# Side chains at the interface of a minibinder and an acetyltransferase

A phenylalanine on a target helix stood out at this site, its ring surrounded by side chains from the binder. The target was a RimJ/RimL family protein N-acetyltransferase from Eubacteriales, possibly a single domain of it, and its partner was a 79-residue minibinder. All structures and binding outcomes here were computed rather than measured.

Target sequence: MKSNNVELRQEIFTSDAWKIIDWLGDNEVTQYLNERQNVEQSIRQIIYRVNMPILTHLFNQDGSFFMITETEKNPVGFLRLVPKSNGAEMVIVIGEKEKWGHGLGKEAIYEGLKHAFFQWRVDEVIAKISFENERSRRAFKKMGFSKDKDLSAEVQYSISMKEFLKLAA

Starting binder: SLEARHGALLREKRMLEILREFFREEHAKGGSPGVMRLMQTRASYAGYPGSDLAKFIRWLERRLVETKRQIAEAERQMQ

The two are predicted to dock like this:
């Protein structure tokens, strides 16, 4: 897949934080997120502590946090890379529901994988996806992830750097 | 710290080994537009100025030699 209408923007403004809170107030957006993936309260705590127009460093303390944008347009979601022992965990949320089903998730996964493998230089990326989230599971499988194991309420998927290179070539 | 640098060098070495083997294999197959785009993407993250696949592979090999040298130096300092 080489079409690319999606960019990851690392700068996080206060308006982005409120946009994320708005998205995470919608049960259709959050219904399949686990507690660690639903960052609404963490973001509210940041906003309450600081009165700053730029929040990039606060969002990126424990990994990478990106706004998912269509080229030169408003953000439509966010993507996180969370450090793990030998790799990274990827979390993607497309908050604009009218954008679901248009391939934006797969494009964002691809962009996040480039960052994880080429910038962080990890060997492996994982994703933890609710058993019931069929759309997300299909998107990750189409991007070359394979089932790693079952967890209590989620499937863990993984992709290696070698697998990513074969897919992206 | 010295330990942190050593860990970063080991990760760099592993990444360079994977990239070298992948691009050597693809070059032997004749390459492809997808391989060239992937090479260009990886080059932008590394600041590599060239666009030729054979030259990119040689650049990876030189980087791997230098990274191995830096690992040996770090390990000597950790003794």
């Amino acid at each position: 897949m080489k079409s690319n209408n999606v960019e990851l923007r690392q700068e996080i403004f206060t308006s982005d934080a409120w946009k994320i809170i708005d998205w995470l107030g919608d049960n259709e957006v959050t219904q399949y997120l686990n507690e660690r993936q639903n960052v609404e309260q963490s973001i509210r705590q940041i906003i309450y502590r600081v009165n700053m127009p730029i929040l990039t460093h606060l969002f990126n303390q424990d990994g990478s946090f990106f706004m998912i944008t269509e080229t030169e347009k408003n953000p439509v979601g966010f993507l996180r890379l969370v450090p793990k022992s030998n790799g990274a965990e990827m979390v993607i949320v497309i908050g604009e529901k009218e954008k679901w089903g248009h391939g934006l998730g797969k494009e964002a996964i691809y962009e996040g994988l480039k960052h994880a493998f080429f910038q962080w230089r990890v060997d492996e990326v994982i994703a933890k996806i609710s058993f019931e989230n069929e759309r997300s599971r299909r998107a990750f499988k189409k991007m070359g992830f394979s089932k790693d194991k079952d967890l209590s309420a989620e499937v863990q998927y993984s992709i290696s750097m070698k697998e990513f290179l074969k897919l992206a070539a | 710290s010295l330990e942190a640098r050593h860990g970063a060098l080991l990760r760099e070495k592993r990444m360079l080994e994977i990239l070298r083997e992948f691009f050597r294999e693809e070059h032997a197959k004749g390459g492809s537009p997808g391989v060239m785009r992937l090479m260009q993407t990886r080059a932008s993250y590394a600041g590599y100025p060239g666009s030729d696949l054979a030259k990119f592979i040689r650049w990876l090999e030189r980087r791997l030699v230098e990274t191995k040298r830096q690992i040996a130096e770090a390990e000597r300092q950790m003794q």

That phenylalanine, target Phe118, met Leu38, Thr41, Arg42 and Tyr45 of binder helix 2. Binder helix 1 laid Met15, Ile18, Leu19 and Phe22 along the target helix bearing Met161 and Leu165, while its Glu12 and Arg14 formed salt bridges with target loop residues Arg121 and Asp123. Throughout, residues numbered above 100 are the target's, and all others are the binder's.

## 1. Arg20Leu/Thr41Ile

The interface after Arg20Leu/Thr41Ile was predicted to be more stable. On helix 2, Ile41 lay against Lys114 and Phe118 as threonine had, and its wholly nonpolar side chain may have suited the ring better. Position 20, on helix 1, had no lasting target contact before or after, though neighboring Glu21 gained a salt bridge with Lys162. Neither mutation could be credited alone, and both entered the running best.

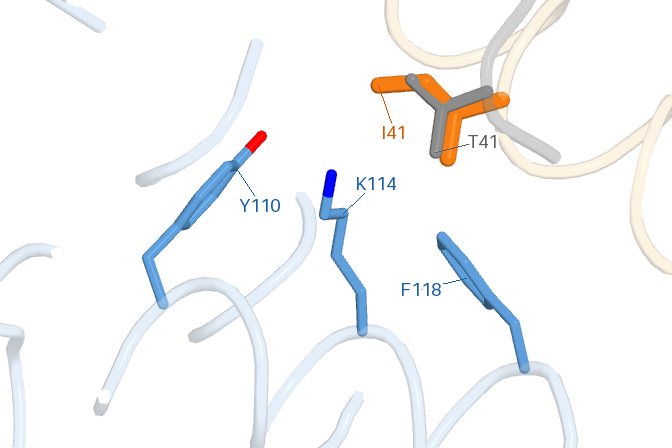
Thr41Ile, with the old side chain in gray, the new in orange, and target Tyr110, Lys114 and Phe118 in blue. Dashes in these pictures mark polar contacts in a single prediction; the discussion ignores those that don't recur across predictions.

## 2. Tyr45Phe/Arg58Glu

Benchmarked against the running best, Tyr45Phe/Arg58Glu ranked far lower for predicted binding. Tyr45, which had rested on Phe118 and Gln119, lost its hydroxyl, while the charge reversal on helix 3 fell outside the steady contacts. The mutant could not be placed reliably on the target, leaving the cause open.

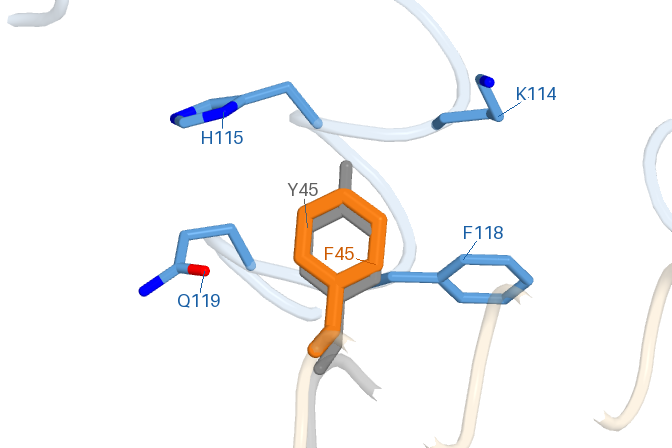
Tyr45Phe beside target Lys114, His115, Phe118 and Gln119.

## 3. Met15Trp/Gly34Ile

Met15Trp/Gly34Ile was evaluated for binding, and the computed call was unfavorable. Trp15 kept methionine's contacts with Arg121 and Met161, reached Phe118 and hydrogen-bonded to the Phe117 backbone. On helix 2, Ile34 pressed against Ala169, which glycine had only grazed. However, Leu38 lost Ala169 and Arg42 lost Phe118, suggesting that the added bulk disturbed existing packing.

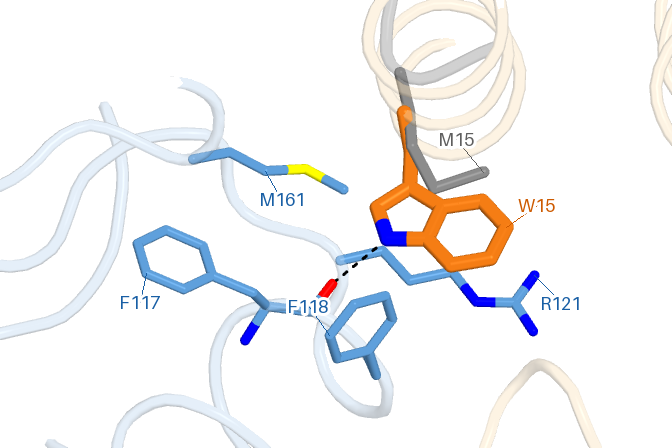
Met15Trp among target Phe117, Phe118, Arg121 and Met161.

## 4. Ile41Thr/Tyr45Phe

With Ile41Thr/Tyr45Phe, the modelled interaction was severely undermined. Restoring threonine and removing the tyrosine hydroxyl altered two neighbors of Phe118 at once, and no dependable complex emerged. Tyr45Phe, shared with mutant 2, became the likelier suspect.

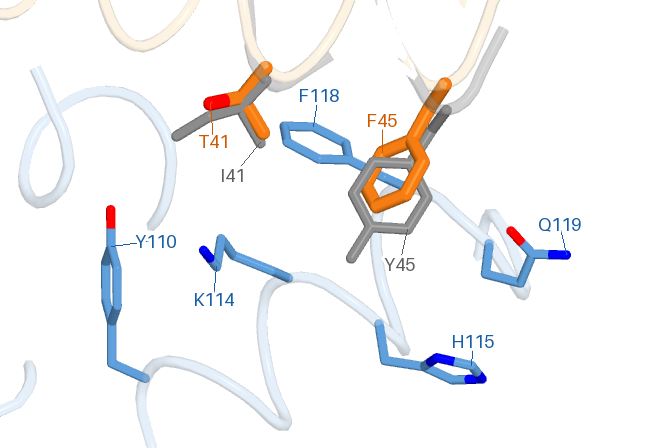
Ile41Thr and Tyr45Phe with target Tyr110, Lys114, His115, Phe118 and Gln119.

## 5. Glu12Trp/Ile18His

The predicted effect of Glu12Trp/Ile18His on binding was negative. Trp12 leaned on Arg121 but could not replace glutamate's salt bridge. His18 kept isoleucine's partners, Met161 and Lys162, while offering them a more polar surface. Either the lost charge pair or a poorer hydrophobic match could have been responsible.

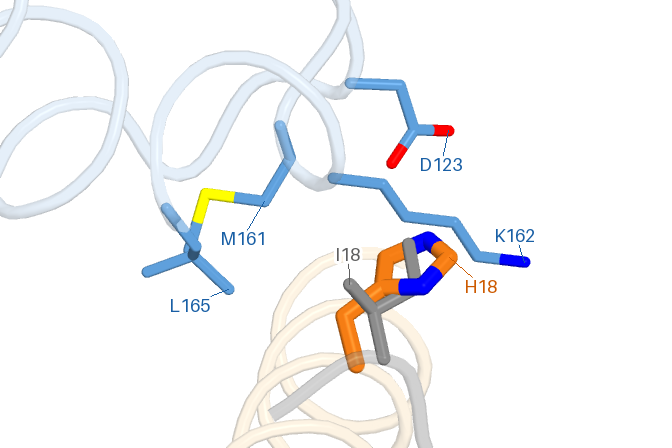
Ile18His near target Asp123, Met161, Lys162 and Leu165.

## 6. Met15Phe/Tyr45Phe

After Met15Phe/Tyr45Phe, the interface was predicted to be about as stable as before. Phe15 added Phe118 to methionine's contacts with Arg121 and Met161, whereas Phe45 no longer held steadily to the target. A gain at one position may have offset a loss at the other. The running best remained Arg20Leu/Thr41Ile.

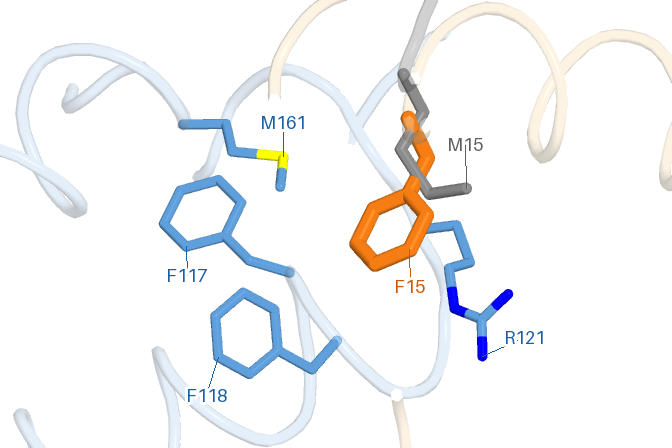
Met15Phe beside target Phe117, Phe118, Arg121 and Met161.

## 7. Phe22Trp

Against the running best, Phe22Trp ranked far lower for computed binding. Phe22 had sat on Leu165 and Lys166, and this single change left no trustworthy bound arrangement. Aromatic character was apparently not enough, perhaps because the larger indole did not fit.

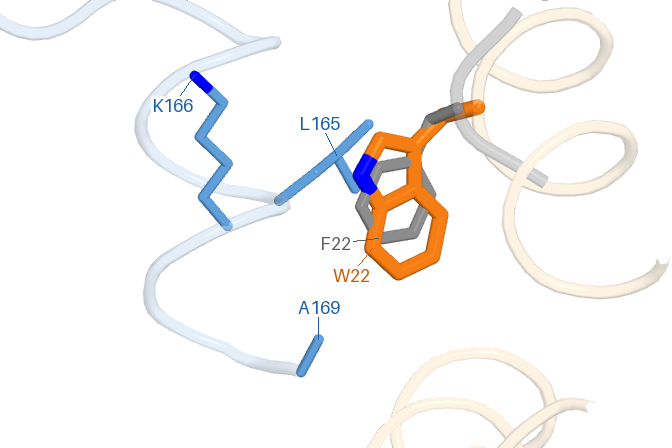
Phe22Trp next to target Leu165, Lys166 and Ala169.

## 8. Arg14Val/Ile18Val

For Arg14Val/Ile18Val, the computed call on binding was neutral. In the running best, Arg14 had lain near the similarly charged Lys162, whereas Val14 merely brushed Asp123. Val18 still reached Met161 and Lys162, and Arg42 no longer sat close to Arg121. Reduced repulsion may have balanced the smaller packing surface. Neither mutation was kept.

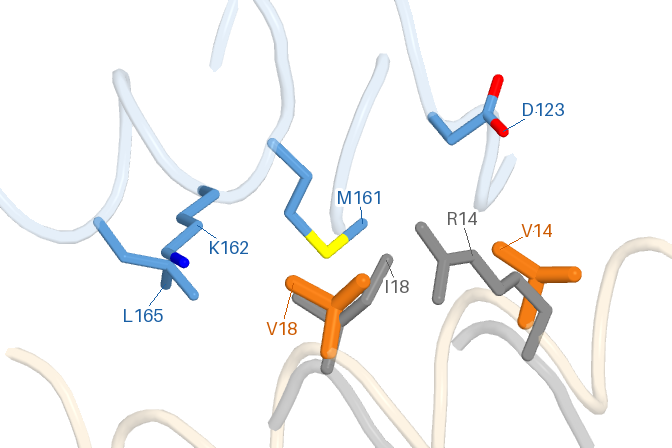
Arg14Val and Ile18Val with target Asp123, Met161, Lys162 and Leu165.

## 9. Phe22Glu/Ile41Glu

Phe22Glu/Ile41Glu greatly undermined the predicted interaction. Carboxylates replaced the nonpolar groups that had covered Leu165 and Lys166 from helix 1, and Lys114 and Phe118 from helix 2. No reliable complex was obtained, but the cost of stripping water from these charges plausibly outweighed any attraction to the lysines.

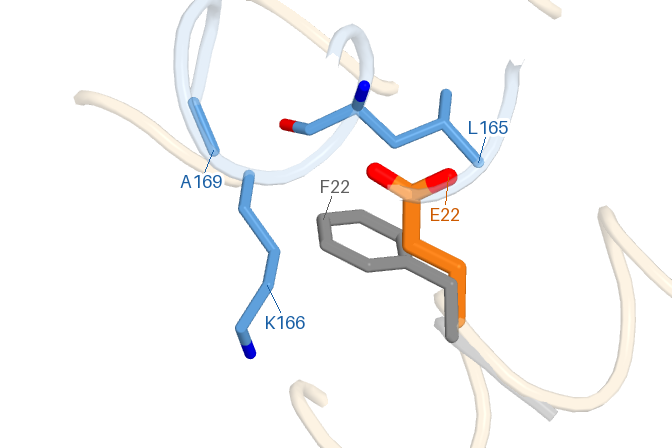
Phe22Glu, overlaid on the earlier design's pose, near target Leu165, Lys166 and Ala169.

## 10. Met15Gln/Gly34Val

The expected effect of Met15Gln/Gly34Val on binding was negative. Gln15 retained Arg121 and Met161 and added a hydrogen bond to the Phe117 backbone. Val34 settled on Ala169, Leu38 lost that contact, and Phe22 traded Lys166 for Ala169. As in mutant 3, a branched residue at 34 may have crowded Leu38, although its effect was never separated from that of position 15.

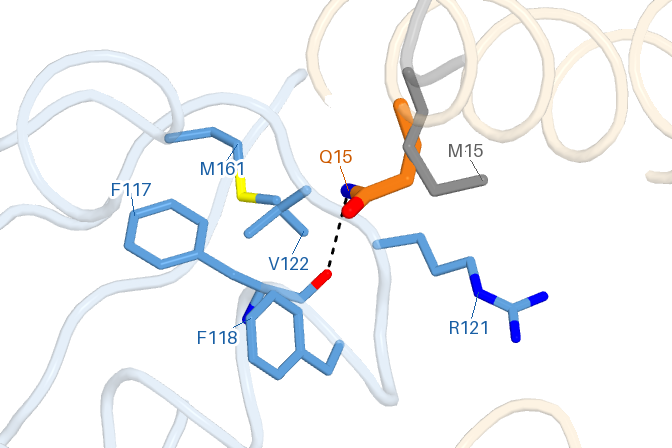
Met15Gln among target Phe117, Phe118, Arg121, Val122 and Met161.

## 11. Tyr45Phe

With Tyr45Phe alone, the interface was predicted to be far less stable. The binder could not be positioned with confidence, so removing the hydroxyl was sufficient to reproduce the outcomes of mutants 2 and 4. A polar interaction near Gln119 was conceivable, but Tyr45 had shown only packing against Phe118 and Gln119, which did not explain so large a loss.

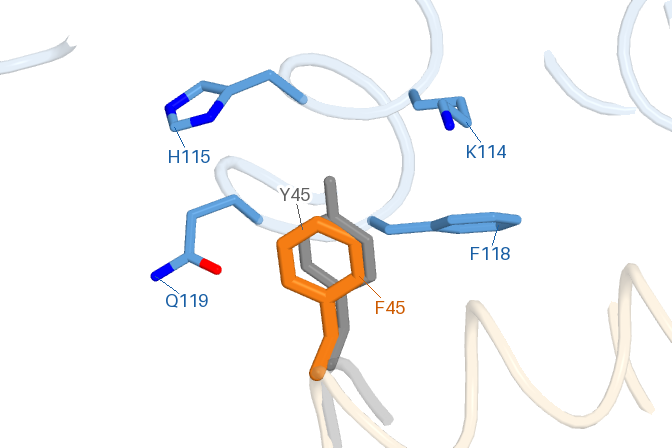
Tyr45Phe with target Lys114, His115, Phe118 and Gln119.

## 12. Glu12His/Leu38Lys

Compared with the running best, Glu12His/Leu38Lys ranked far lower for modelled binding. His12 removed the negative charge paired with Arg121. Lys38 put a charge where leucine had nestled among Phe118, Leu165, Ala168 and Ala169, probably a poor setting for it. With two mutations and no credible bound structure, the loss could not be apportioned.

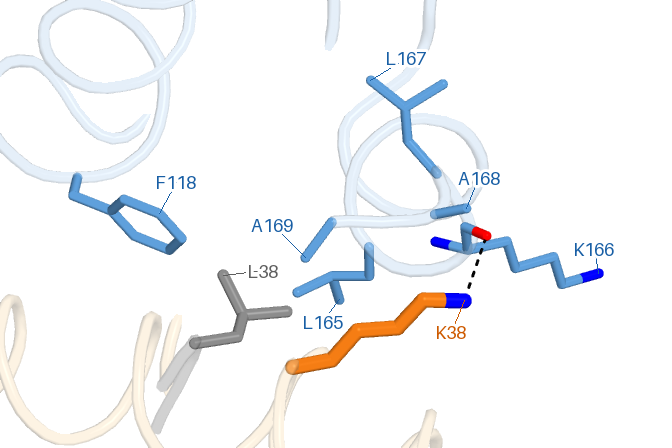
Leu38Lys near target Phe118, Leu165, Ala168 and Ala169.

## 13. Phe22Arg/Arg42Trp

Due to Phe22Arg/Arg42Trp, the computed interaction was strongly undermined. Arg22 brought positive charge to a position facing Leu165 and Lys166, while bulky Trp42 replaced an arginine lying on Phe118 near Arg121. The binder's placement was again uncertain. Every replacement of Phe22 had accompanied a large loss, though Trp42 may also have contributed here.

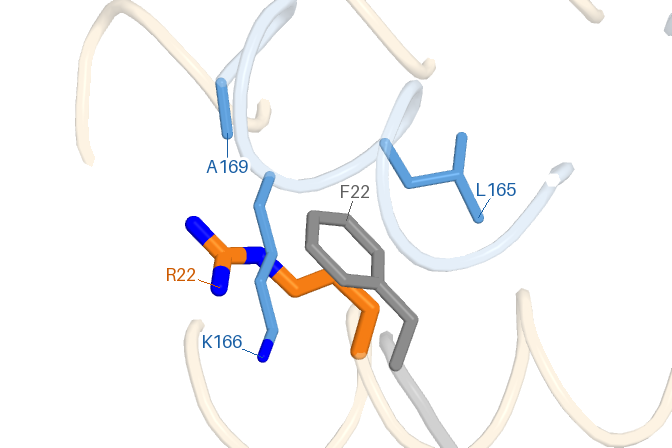
Phe22Arg beside target Leu165, Lys166 and Ala169.

## 14. Met15Phe/Gly50Ala

The predicted effect of Met15Phe/Gly50Ala on binding was strongly positive. Phe15 touched Arg121 and Met161 as methionine had, perhaps fitting them better with its flat, rigid ring. Loop position 50 had no stable target contact either way, though alanine might have stiffened the loop. Mutants 6 and 11 differed only by Met15Phe and showed it helping in that background, but Gly50Ala's share remained unknown. Both mutations joined the running best.

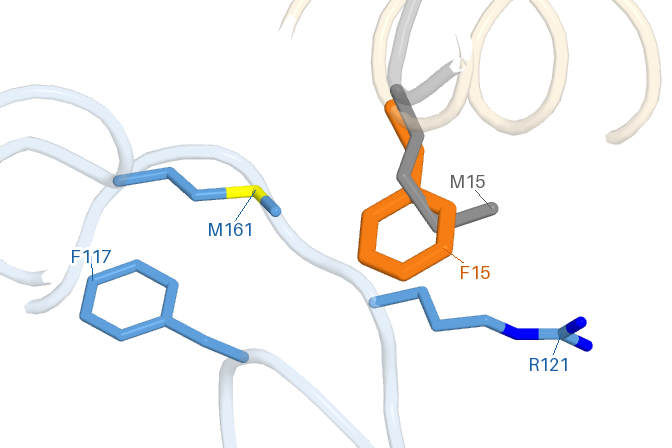
Met15Phe with target Phe117, Arg121 and Met161.

## 15. Leu19Glu

The interface after Leu19Glu was predicted to be more stable. Leucine had lain against Met161 and Leu165, whereas glutamate formed a salt bridge with Arg121, and Phe15 gained contacts with Val122 and Asp123. A reachable countercharge probably repaid the lost hydrophobic packing. The mutation was carried forward.

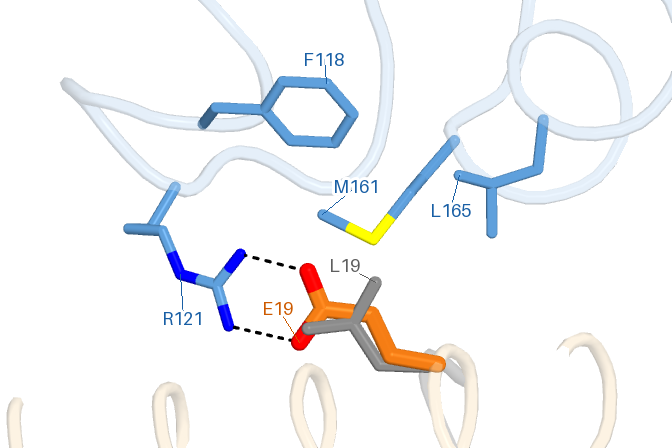
Leu19Glu among target Phe118, Arg121, Met161 and Leu165.

## The overall best and what the target wants

The best design carried Met15Phe/Leu19Glu/Arg20Leu/Thr41Ile/Gly50Ala. It ranked far above the start for predicted binding, with a confidently modelled interface.

Final binder: SLEARHGALLREKRFLEIELEFFREEHAKGGSPGVMRLMQIRASYAGYPASDLAKFIRWLERRLVETKRQIAEAERQMQ

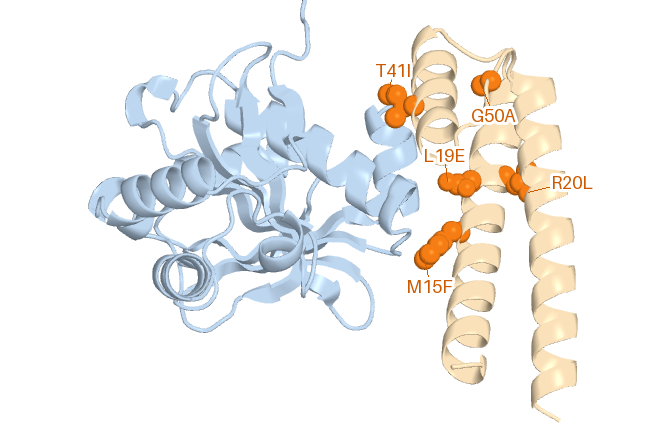
The final complex, with the target in pale blue, the binder in pale orange and side chains differing from the start as orange spheres.

The predictions favored a nonpolar center covering target Phe118, Met161 and Leu165, supplied by binder Phe15, Ile18, Phe22, Leu38 and Ile41, with Tyr45 alongside. Single mutations argued most clearly for phenylalanine at 22 and tyrosine at 45, while valines at 14 and 18 were tolerated together. Around that center, the favored design paired Glu12 and Glu19 with target Arg121, Glu21 with Lys162, and Arg14 with Asp123.

The predictions disfavored enlarging Phe22 or removing the Tyr45 hydroxyl. Less certainly, because the mutations came in pairs, they also disfavored charges at 22, 38 or 41, branched residues at 34, tryptophan or glutamine at 15, histidine at 18, and loss of the acid at 12.